How can a small protein hold on to a surface where greasy side chains lie among charged and polar ones? It has to cover the nonpolar parts without stranding groups that need water or a hydrogen-bond partner. The target here, an Htaa domain-containing protein from an Actinomycetes bacterium, presents such a surface, and the binder is a 74-residue minibinder. All the structures and binding outcomes that follow are computed by a model, and none is measured.

Target sequence: MPNAPESSAHLTGLLWGLSGGFLTYLHRMNAHIQLSSGAGQTSTSDFYFPDQDQDQFDYHLLTGTLTFTGGVRVVAHHGLLNVAFVAPWLVISDRSVRLSVADERGESLPRIELADVSLPTPTCDGTTLMWSGAQTYLLESGLSLFGDAYPASTSLAPITLRIPWRE

Starting binder: MSATMTVQLSEDSYAILRMDDDKPRLYLRYDNPDYPIKELDLDKDTELLTEEEKRKVRKGMILLYFKVQAAKKQ

In silico complex, binder last:
């Protein structure tokens, strides 16, 4: 591991592996993965979405909107499968935590509500606030992003969020 | 190793999806027996399908792959 690409442990942003089964399918079908706007892919196949200024988030209540940038487009079978995960936002309220992405045209609004998220208790090291391994569950409105192969409530890959702490 | 799935495309036409060692293949079949089964090239011929037909085919391909993988693990 010492010669692996730099771990994302120190980067602020959102890490997400979509779904293990879906990624395995894409790799076996020689799908093209196109990264944009600062998005990356780790050595463990998680995708990285860069952090933005979190000016819609309340650091006392730990509620509001966390916004990230970056795009991940996956294309298989010369375009027969062509889906994109762009600019994920996490909306944290008293009632729910929802992961959304930009619409099919790449516009910030309206959002495609992709998954319900179960956030763990965050940790803070004095500079970085982190939610590690939050469970995700596919919503009806997000089905097409996985080629309609999964029913609603399917457990997707967990997300990990790291943002700068602000007192 | 080898598996098939049939997906209805329209009232009188079907896609036959086949997975041979993770290599997908696509055929068109019609109810009318005057039209023989025809293999489509996934790289070139999917433009012959409507957008709804494309959605059905890509969904079917993913599901067929999952069935093959589940069978290998049993």
């Amino acid at each position: 591991m010492p010669n692996a690409p730099e771990s994302s442990a120190h980067l602020t942003g959102l890490l997400w592996g979509l779904s293990g089964g879906f990624l395995t399918y894409l790799h076996r079908m020689n799908a093209h993965i196109q990264l944009s706007s600062g998005a990356g892919q780790t050595s463990t196949s998680d995708f990285y979405f860069p952090d933005q200024d979190q000016d819609q988030f309340d650091y006392h209540l730990l509620t509001g909107t966390l916004t990230f940038t970056g795009g991940v487009r996956v294309v298989a079978h010369h375009g027969l499968l062509n889906v994109a995960f762009v600019a994920p936002w996490l909306v944290i309220s008293d009632r729910s935590v929802r992961l959304s992405v930009a619409d099919e045209r790449g516009e910030s609004l309206p959002r495609i509500e992709l998954a319900d998220v179960s956030l763990p208790t965050p940790t803070c090291d004095g500079t970085t606030l982190m939610w590690s391994g939050a469970q995700t569950y596919l919503l009806e409105s997000g089905l097409s992003l996985f080629g309609d192969a999964y029913p609603a409530s399917t457990s997707l890959a967990p997300i990990t969020l790291r943002i700068p702490w602000r007192e | 190793m080898s598996a098939t799935m049939t997906v209805q495309l329209s009232e009188d036409s079907y896609a036959i999806l086949r997975m041979d060692d993770d290599k997908p293949r696509l055929y068109l079949r019609y109810d009318n027996p005057d039209y023989p089964i025809k293999e489509l090239d996934l790289d070139k011929d999917t433009e012959l399908l409507t957008e709804e037909e494309k959605r059905k085919v890509r969904k079917g391909m993913i599901l067929l792959y999952f069935k093959v993988q589940a069978a290998k693990k049993q």

The site combines helical target residues, including Y25, R28 and M29, with the stretches H77 to L81 and F146 to Y150. The binder meets it with a helix, loops and strands. Each mutant is made from, and compared with, the best design so far, initially the starting binder.

## Mutant 1

Q: Binder loop residue L42 grazes target H77 and L80, and its neighbor D43 hydrogen-bonds to target H78. In the binder's helix, F66 rests on target G21 and Y150. Claim: L42P+D43P+F66L and the starting binder are predicted to bind about equally. True or false?

A: False; predicted binding is far worse, and the model cannot place the mutant reliably. Consecutive prolines may distort the loop, and leucine lacks the flat aromatic ring, but their effects cannot be separated.

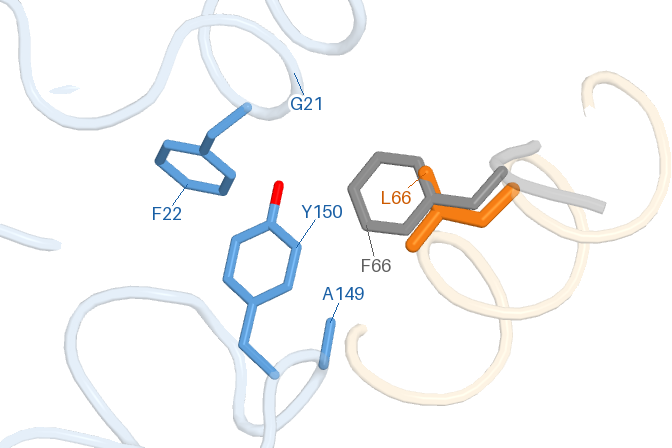
Close-up of F66L near target G21, F22, A149 and Y150, with the old side chain gray, the new one orange and target residues blue. Here and below, any dashes link polar atoms that lie close in one sampled model; only those that persist from model to model count as bonds in the text.

## Mutant 2

Q: On a binder strand, M19 touches target M29. In the helix, I62 lies against target Y25 and A149, and F66 against G21 and Y150. Does M19I+I62V+F66D weaken or strengthen predicted binding?

A: It weakens it greatly, leaving no dependable binding arrangement. Valine shortens a nonpolar contact and aspartate puts a charge in place of a ring. Any of the three substitutions could contribute.

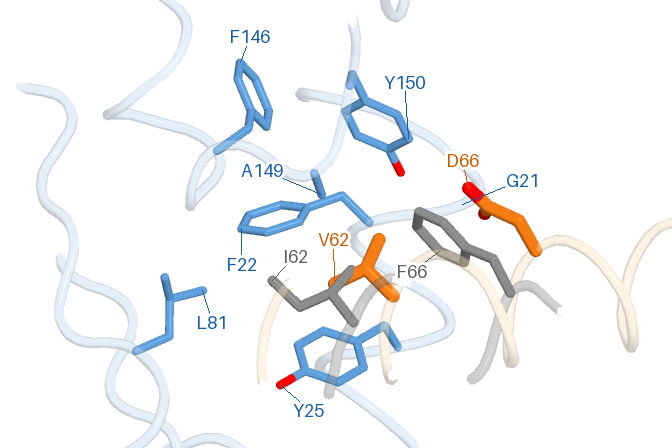
Close-up of I62V+F66D with target G21, F22, Y25, L81, F146, A149 and Y150.

## Mutant 3

Q: Y35, in a binder loop, has no consistent contact with the target. Say we engineer Y35K into the binder. Gain, loss, or no real change in predicted binding?

A: A large loss, with the binder's position now uncertain. The contacts do not explain this. Perhaps the tyrosine supports the binder's own fold.

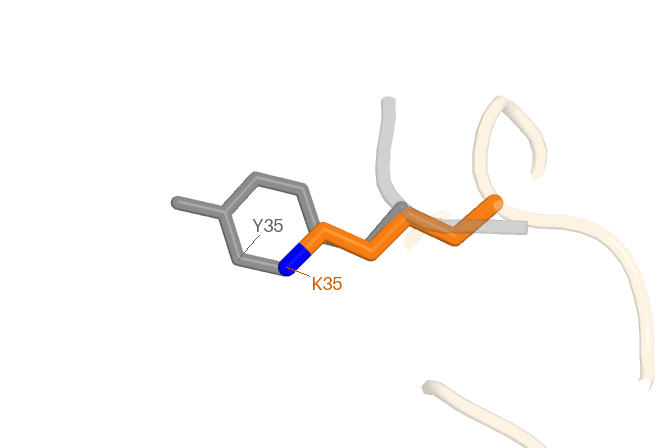
Close-up of Y35K, with no target residue near enough to draw.

## Mutant 4

Q: Binder F66 covers target G21 and Y150. Could you tell me whether F66D alone tends to improve or spoil modelled binding?

A: It spoils it badly, and no trustworthy complex emerges. A carboxylate is costly to pull out of water, and these target residues offer no compensating charge. This substitution could suffice to explain mutant 2.

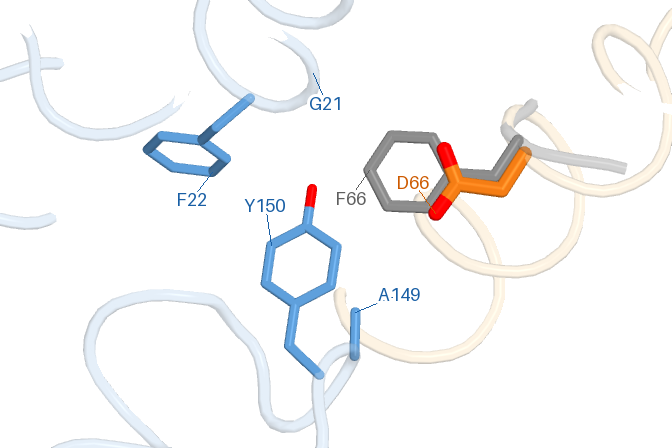
Close-up of F66D with target G21, F22, A149 and Y150.

## Mutant 5

Q: In the binder's loop, D43 touches and hydrogen-bonds to target H78, while T46 contacts target L80. Claim: D43N+T46E leaves predicted binding about the same. True or false?

A: False; the mutant is predicted to bind worse, and its placement is unclear. Glutamate may be a poor neighbor for the leucine, or asparagine a poorer partner for the histidine.

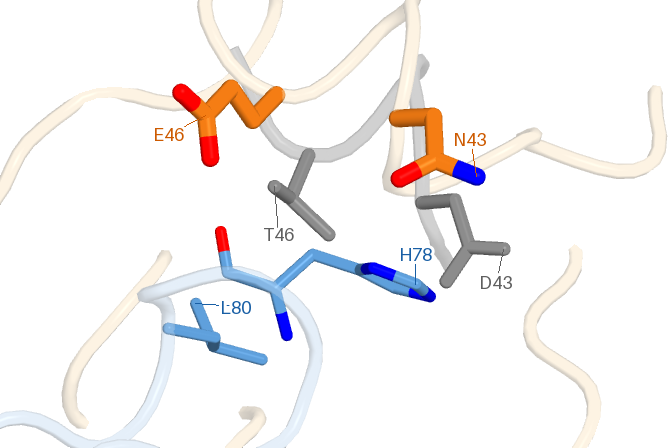
Close-up of D43N+T46E with target H78 and L80.

## Mutant 6

Q: V7, on the binder's first strand, makes no lasting target contact, whereas F66 meets target G21 and Y150. Does V7I+F66L weaken or strengthen predicted binding?

A: It weakens it sharply, and the model settles on no convincing arrangement. F66L now appears in two poor mutants, so branched leucine may fit badly where the ring lay. It is never tested alone, however, and V7I could disturb the fold.

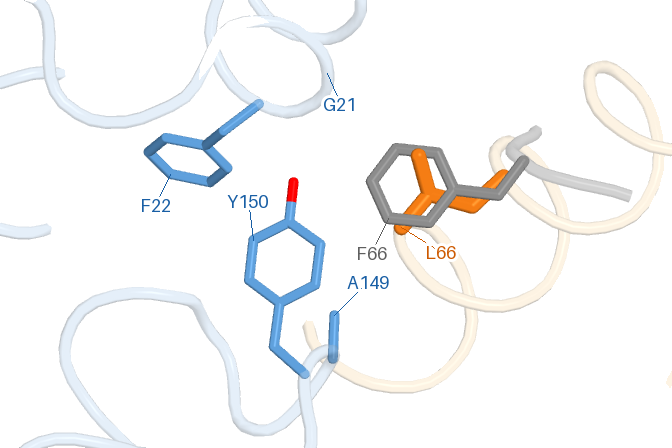
Close-up of F66L with target G21, F22, A149 and Y150.

## Mutant 7

Q: Along the binder's helix, K54 leans on target L80, and I62 on target Y25 and A149. Say we introduce K54Q+I62V. Gain, loss, or no real change in computed binding?

A: A large loss, without a reliable model of the complex. Both substitutions trim nonpolar surface, which may loosen the helix's fit, though neither can be blamed individually. The starting binder is still the best design so far.

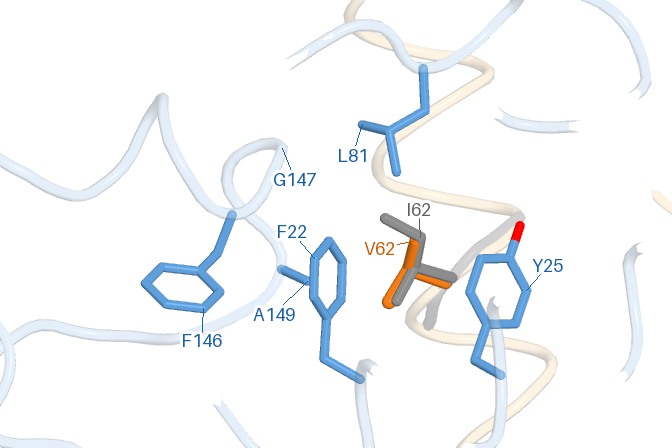
Close-up of I62V with target F22, Y25, L81, F146, G147 and A149.

## Mutant 8

Q: Y65, in the binder's helix, nestles against target Y25, R28 and M29. Would you expect Y65F to improve or spoil modelled binding?

A: It improves it greatly. F65 keeps all three contacts and adds target T24. Only a hydroxyl has gone, so the likely explanation is that this group is awkward to bury here and the bare ring sits better. Y65F is carried forward.

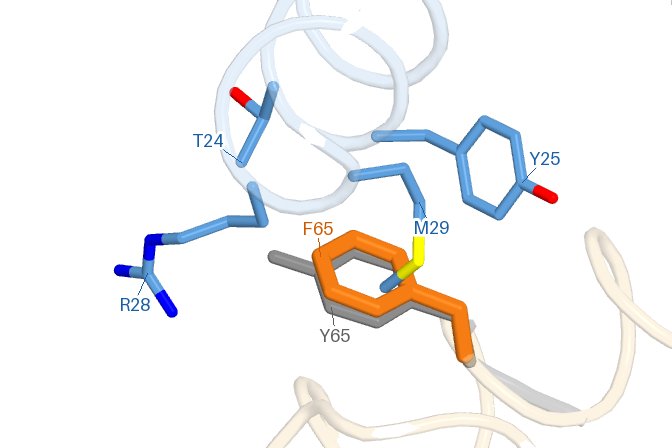
Close-up of Y65F with target T24, Y25, R28 and M29.

## Mutant 9

Q: Binder loop residue E47 has no regular target contact, and F66 still lies on target G21 and Y150. Claim: E47D+F66N and the best design so far have about equal predicted binding. True or false?

A: False; the prediction is worse. D47 also stays clear of the target, and N66 only brushes G21 and Y150. Binder I62 picks up a contact with target Y150, but that probably fails to make up for the missing ring.

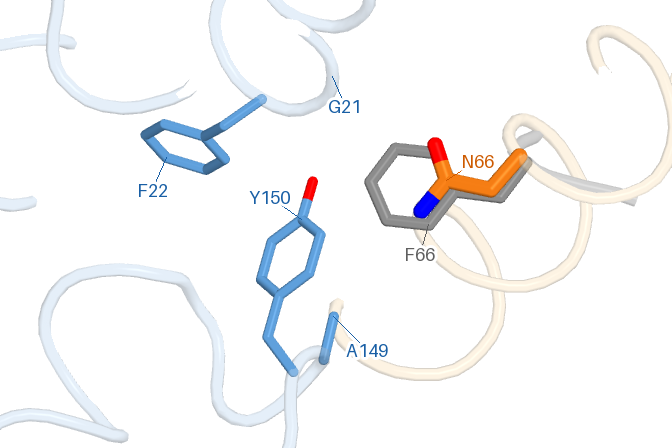
Close-up of F66N with target G21, F22, A149 and Y150.

## Mutant 10

Q: In the binder's helix, K54 contacts target L80, K59 contacts target D148, and F66 contacts target G21 and Y150. Does K54A+K59R+F66D weaken or strengthen predicted binding?

A: It weakens it greatly. R59 keeps the D148 contact and adds a hydrogen bond to its backbone, but A54 hardly reaches L80 and D66 only skims Y150. Given mutant 4, the aspartate is the leading suspect.

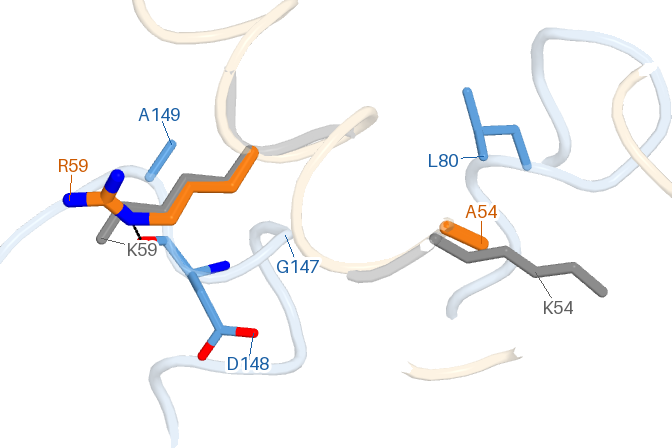
Close-up of K59R and K54A with target L80, G147, D148 and A149.

## Mutant 11

Q: L63, in the binder's helix, sits against target A149. Say we build in L63W. Gain, loss, or no real change in predicted binding?

A: A large loss, and the mutant cannot be positioned with any certainty. Tryptophan's double ring is probably too bulky for the space beside this target loop.

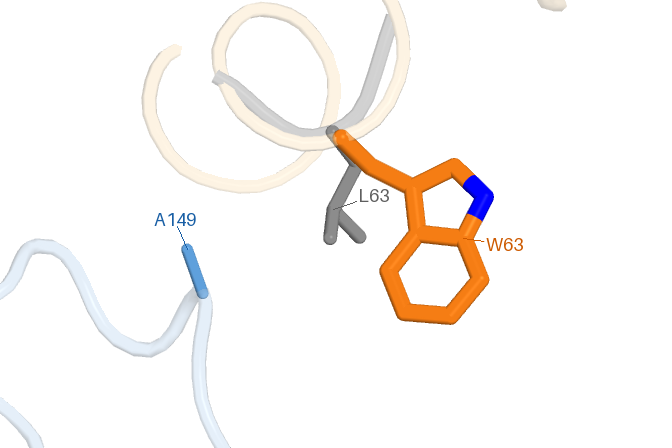
Close-up of L63W near target A149, with the mutant laid onto the earlier design's pose.

## Mutant 12

Q: Binder helix residue R58 lies across target L80 and L81 and hydrogen-bonds to the backbone of L80. F66 touches target G21 and Y150. Could you say whether R58L+F66N tends to improve or spoil modelled binding?

A: It improves it. L58 keeps both leucine contacts without the hydrogen bond, N66 makes only glancing contact, and binder D43 loses its hydrogen bond to target H78. Since F66N was part of a weaker design in mutant 9, the gain plausibly comes from matching leucine to leucines, though this pair does not isolate it. Both substitutions are carried forward.

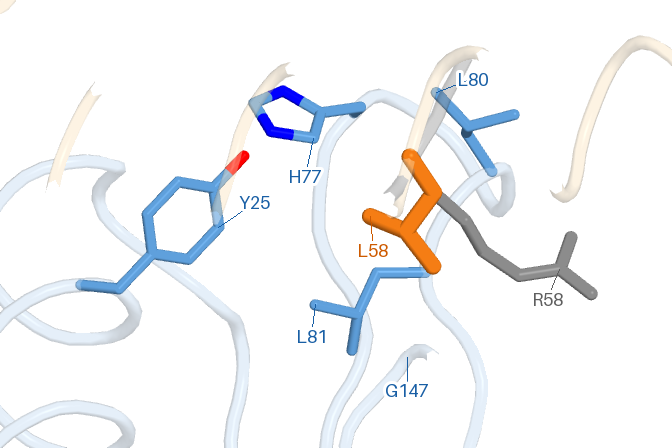
Close-up of R58L with target Y25, H77, L80, L81 and G147.

## Mutant 13

Q: Binder F65 contacts target T24, Y25, R28 and M29. Farther along the helix, K72 holds a positive charge near the likewise positive target R28. Claim: F65W+K72L leaves predicted binding about unchanged. True or false?

A: False; predicted binding is far worse, with no credible placement. Removing a repulsion should in principle help, so suspicion falls on tryptophan crowding a space that suits phenylalanine. K72L is not tested separately.

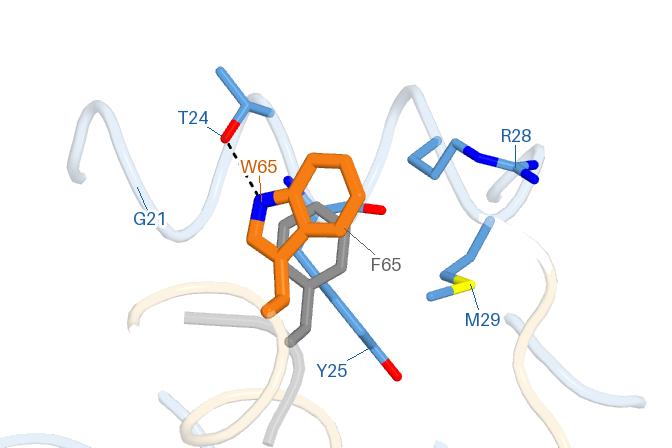
Close-up of F65W with target G21, T24, Y25, R28 and M29.

## Mutant 14

Q: Binder L58 rests on target L80 and L81, and K59 on target D148. Does L58A+K59R weaken or strengthen computed binding?

A: It weakens it. A58 still touches both leucines, R59 adds a hydrogen bond to the D148 backbone, and binder I62 reaches target Y150. Alanine probably covers too little of the nonpolar patch, although arginine could share the blame.

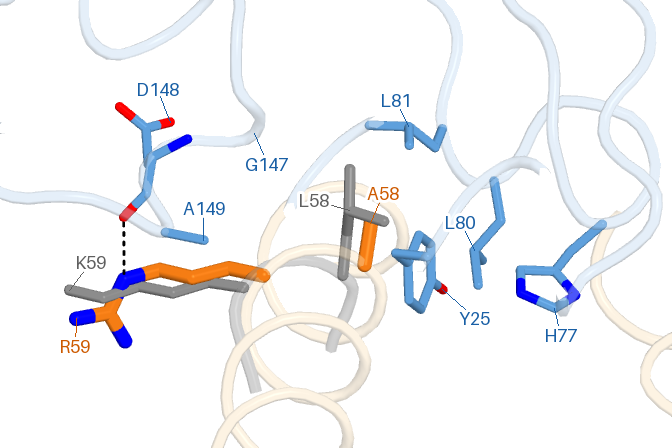
Close-up of L58A+K59R with target Y25, H77, L80, L81, G147, D148 and A149.

## Mutant 15

Q: Binder strand residue L28 and loop residues D45 and E47 all lack persistent target contacts. Say we make L28I+D45E+E47D. Gain, loss, or no real change in predicted binding?

A: A gain. I28 remains off the interface, while E45 and D47 lightly touch target H78. The backbone of binder K44 now hydrogen-bonds to H78, and binder T46 hydrogen-bonds to the backbones of target H77 and H78, while binder L42 loses contact with H77. The loop seems to settle into a better fit, though no single substitution can take the credit. All three are carried forward.

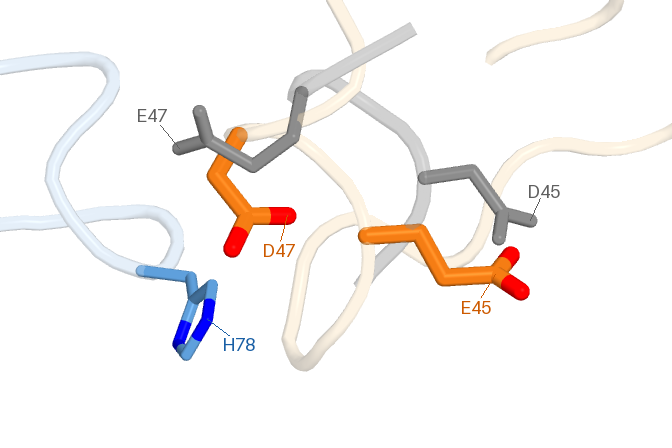
Close-up of D45E and E47D with target H78.

## Mutant 16

Q: Binder loop residue T46 touches target L80 and hydrogen-bonds to the backbones of target H77 and H78. Would you expect T46I to improve or spoil modelled binding?

A: It spoils it. I46 still touches L80, but both hydrogen bonds disappear. Binder K44 also loses its bond to H78 and binder V57 its contact with L80, while binder D43 gains a contact with H78. Isoleucine has threonine's branching without its hydroxyl, which suggests that this group anchors the loop.

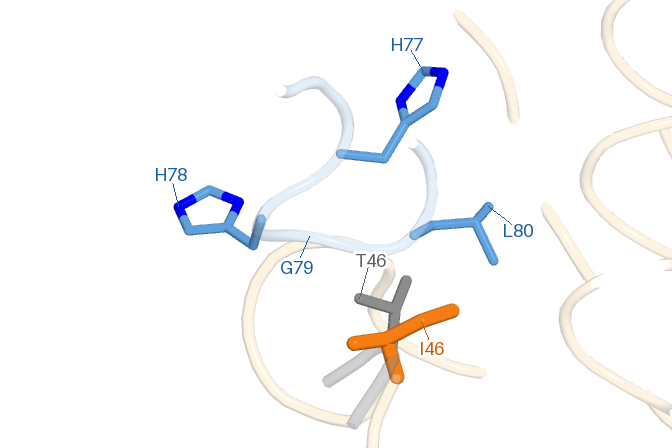
Close-up of T46I with target H77, H78, G79 and L80.

## Mutant 17

Q: Binder L58 now contacts target L80, L81 and G147. Claim: L58R, which restores the starting residue, is predicted to bind about as well as the best design so far. True or false?

A: False; it is predicted to bind far worse, and its position on the target becomes doubtful. This single substitution shows that the model prefers leucine in this design, probably because the patch is too nonpolar for a charged group. It also supports crediting R58L in mutant 12.

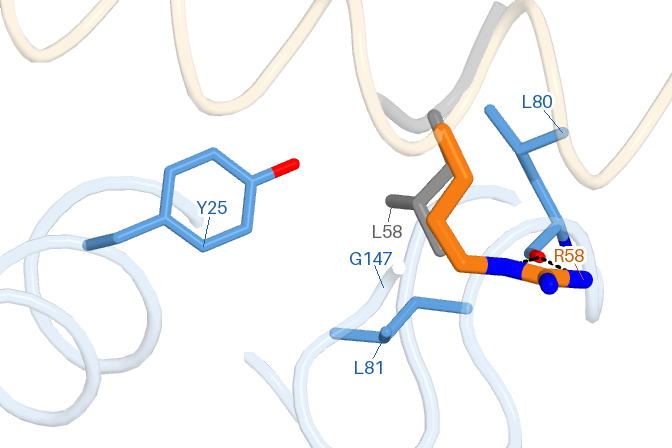
Close-up of L58R with target Y25, L80, L81 and G147.

## What the target wants

The best design overall is mutant 15, which carries L28I+D45E+E47D+R58L+Y65F+F66N. It is predicted to bind far better than the starting binder, and its interface is modelled with confidence.

Final binder: MSATMTVQLSEDSYAILRMDDDKPRLYIRYDNPDYPIKELDLDKETDLLTEEEKRKVLKGMILLFNKVQAAKKQ

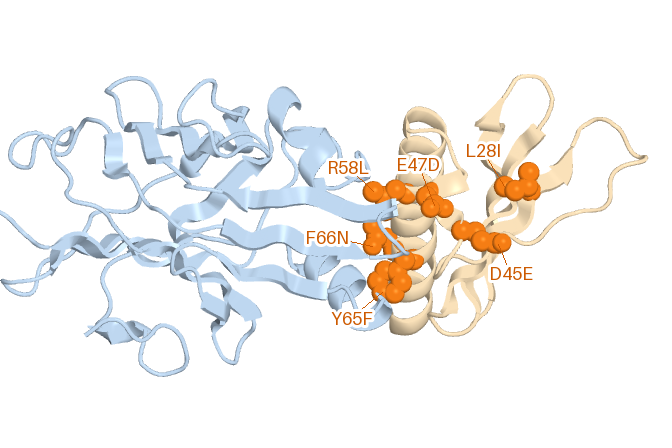
The whole final complex, with the target pale blue, the binder pale orange and side chains that differ from the start as orange spheres.

The predictions favor a helix with a closely fitted nonpolar face. Binder position 65 wants phenylalanine against target T24, Y25, R28 and M29, and position 58 wants leucine over target L80, L81 and G147. Between them, binder I62 meets target F22, Y25 and A149, and L63 also meets A149.

Around that face, the predictions favor polar anchors. Binder T46 and the backbones of D43 and K44 hydrogen-bond to the target's H77 and H78 loop. Binder D22 forms a salt bridge with target R28 and Q69 hydrogen-bonds to it, though neither is varied here.

The predictions argue against arginine at binder position 58, aspartate at 66, tryptophan at 63 and probably 65, isoleucine at 46, and lysine in place of Y35. Shrinking I62 or L58 is also suspect, though each is tried only alongside other substitutions. Asparagine at 66 appears tolerated, with no evidence that it helps.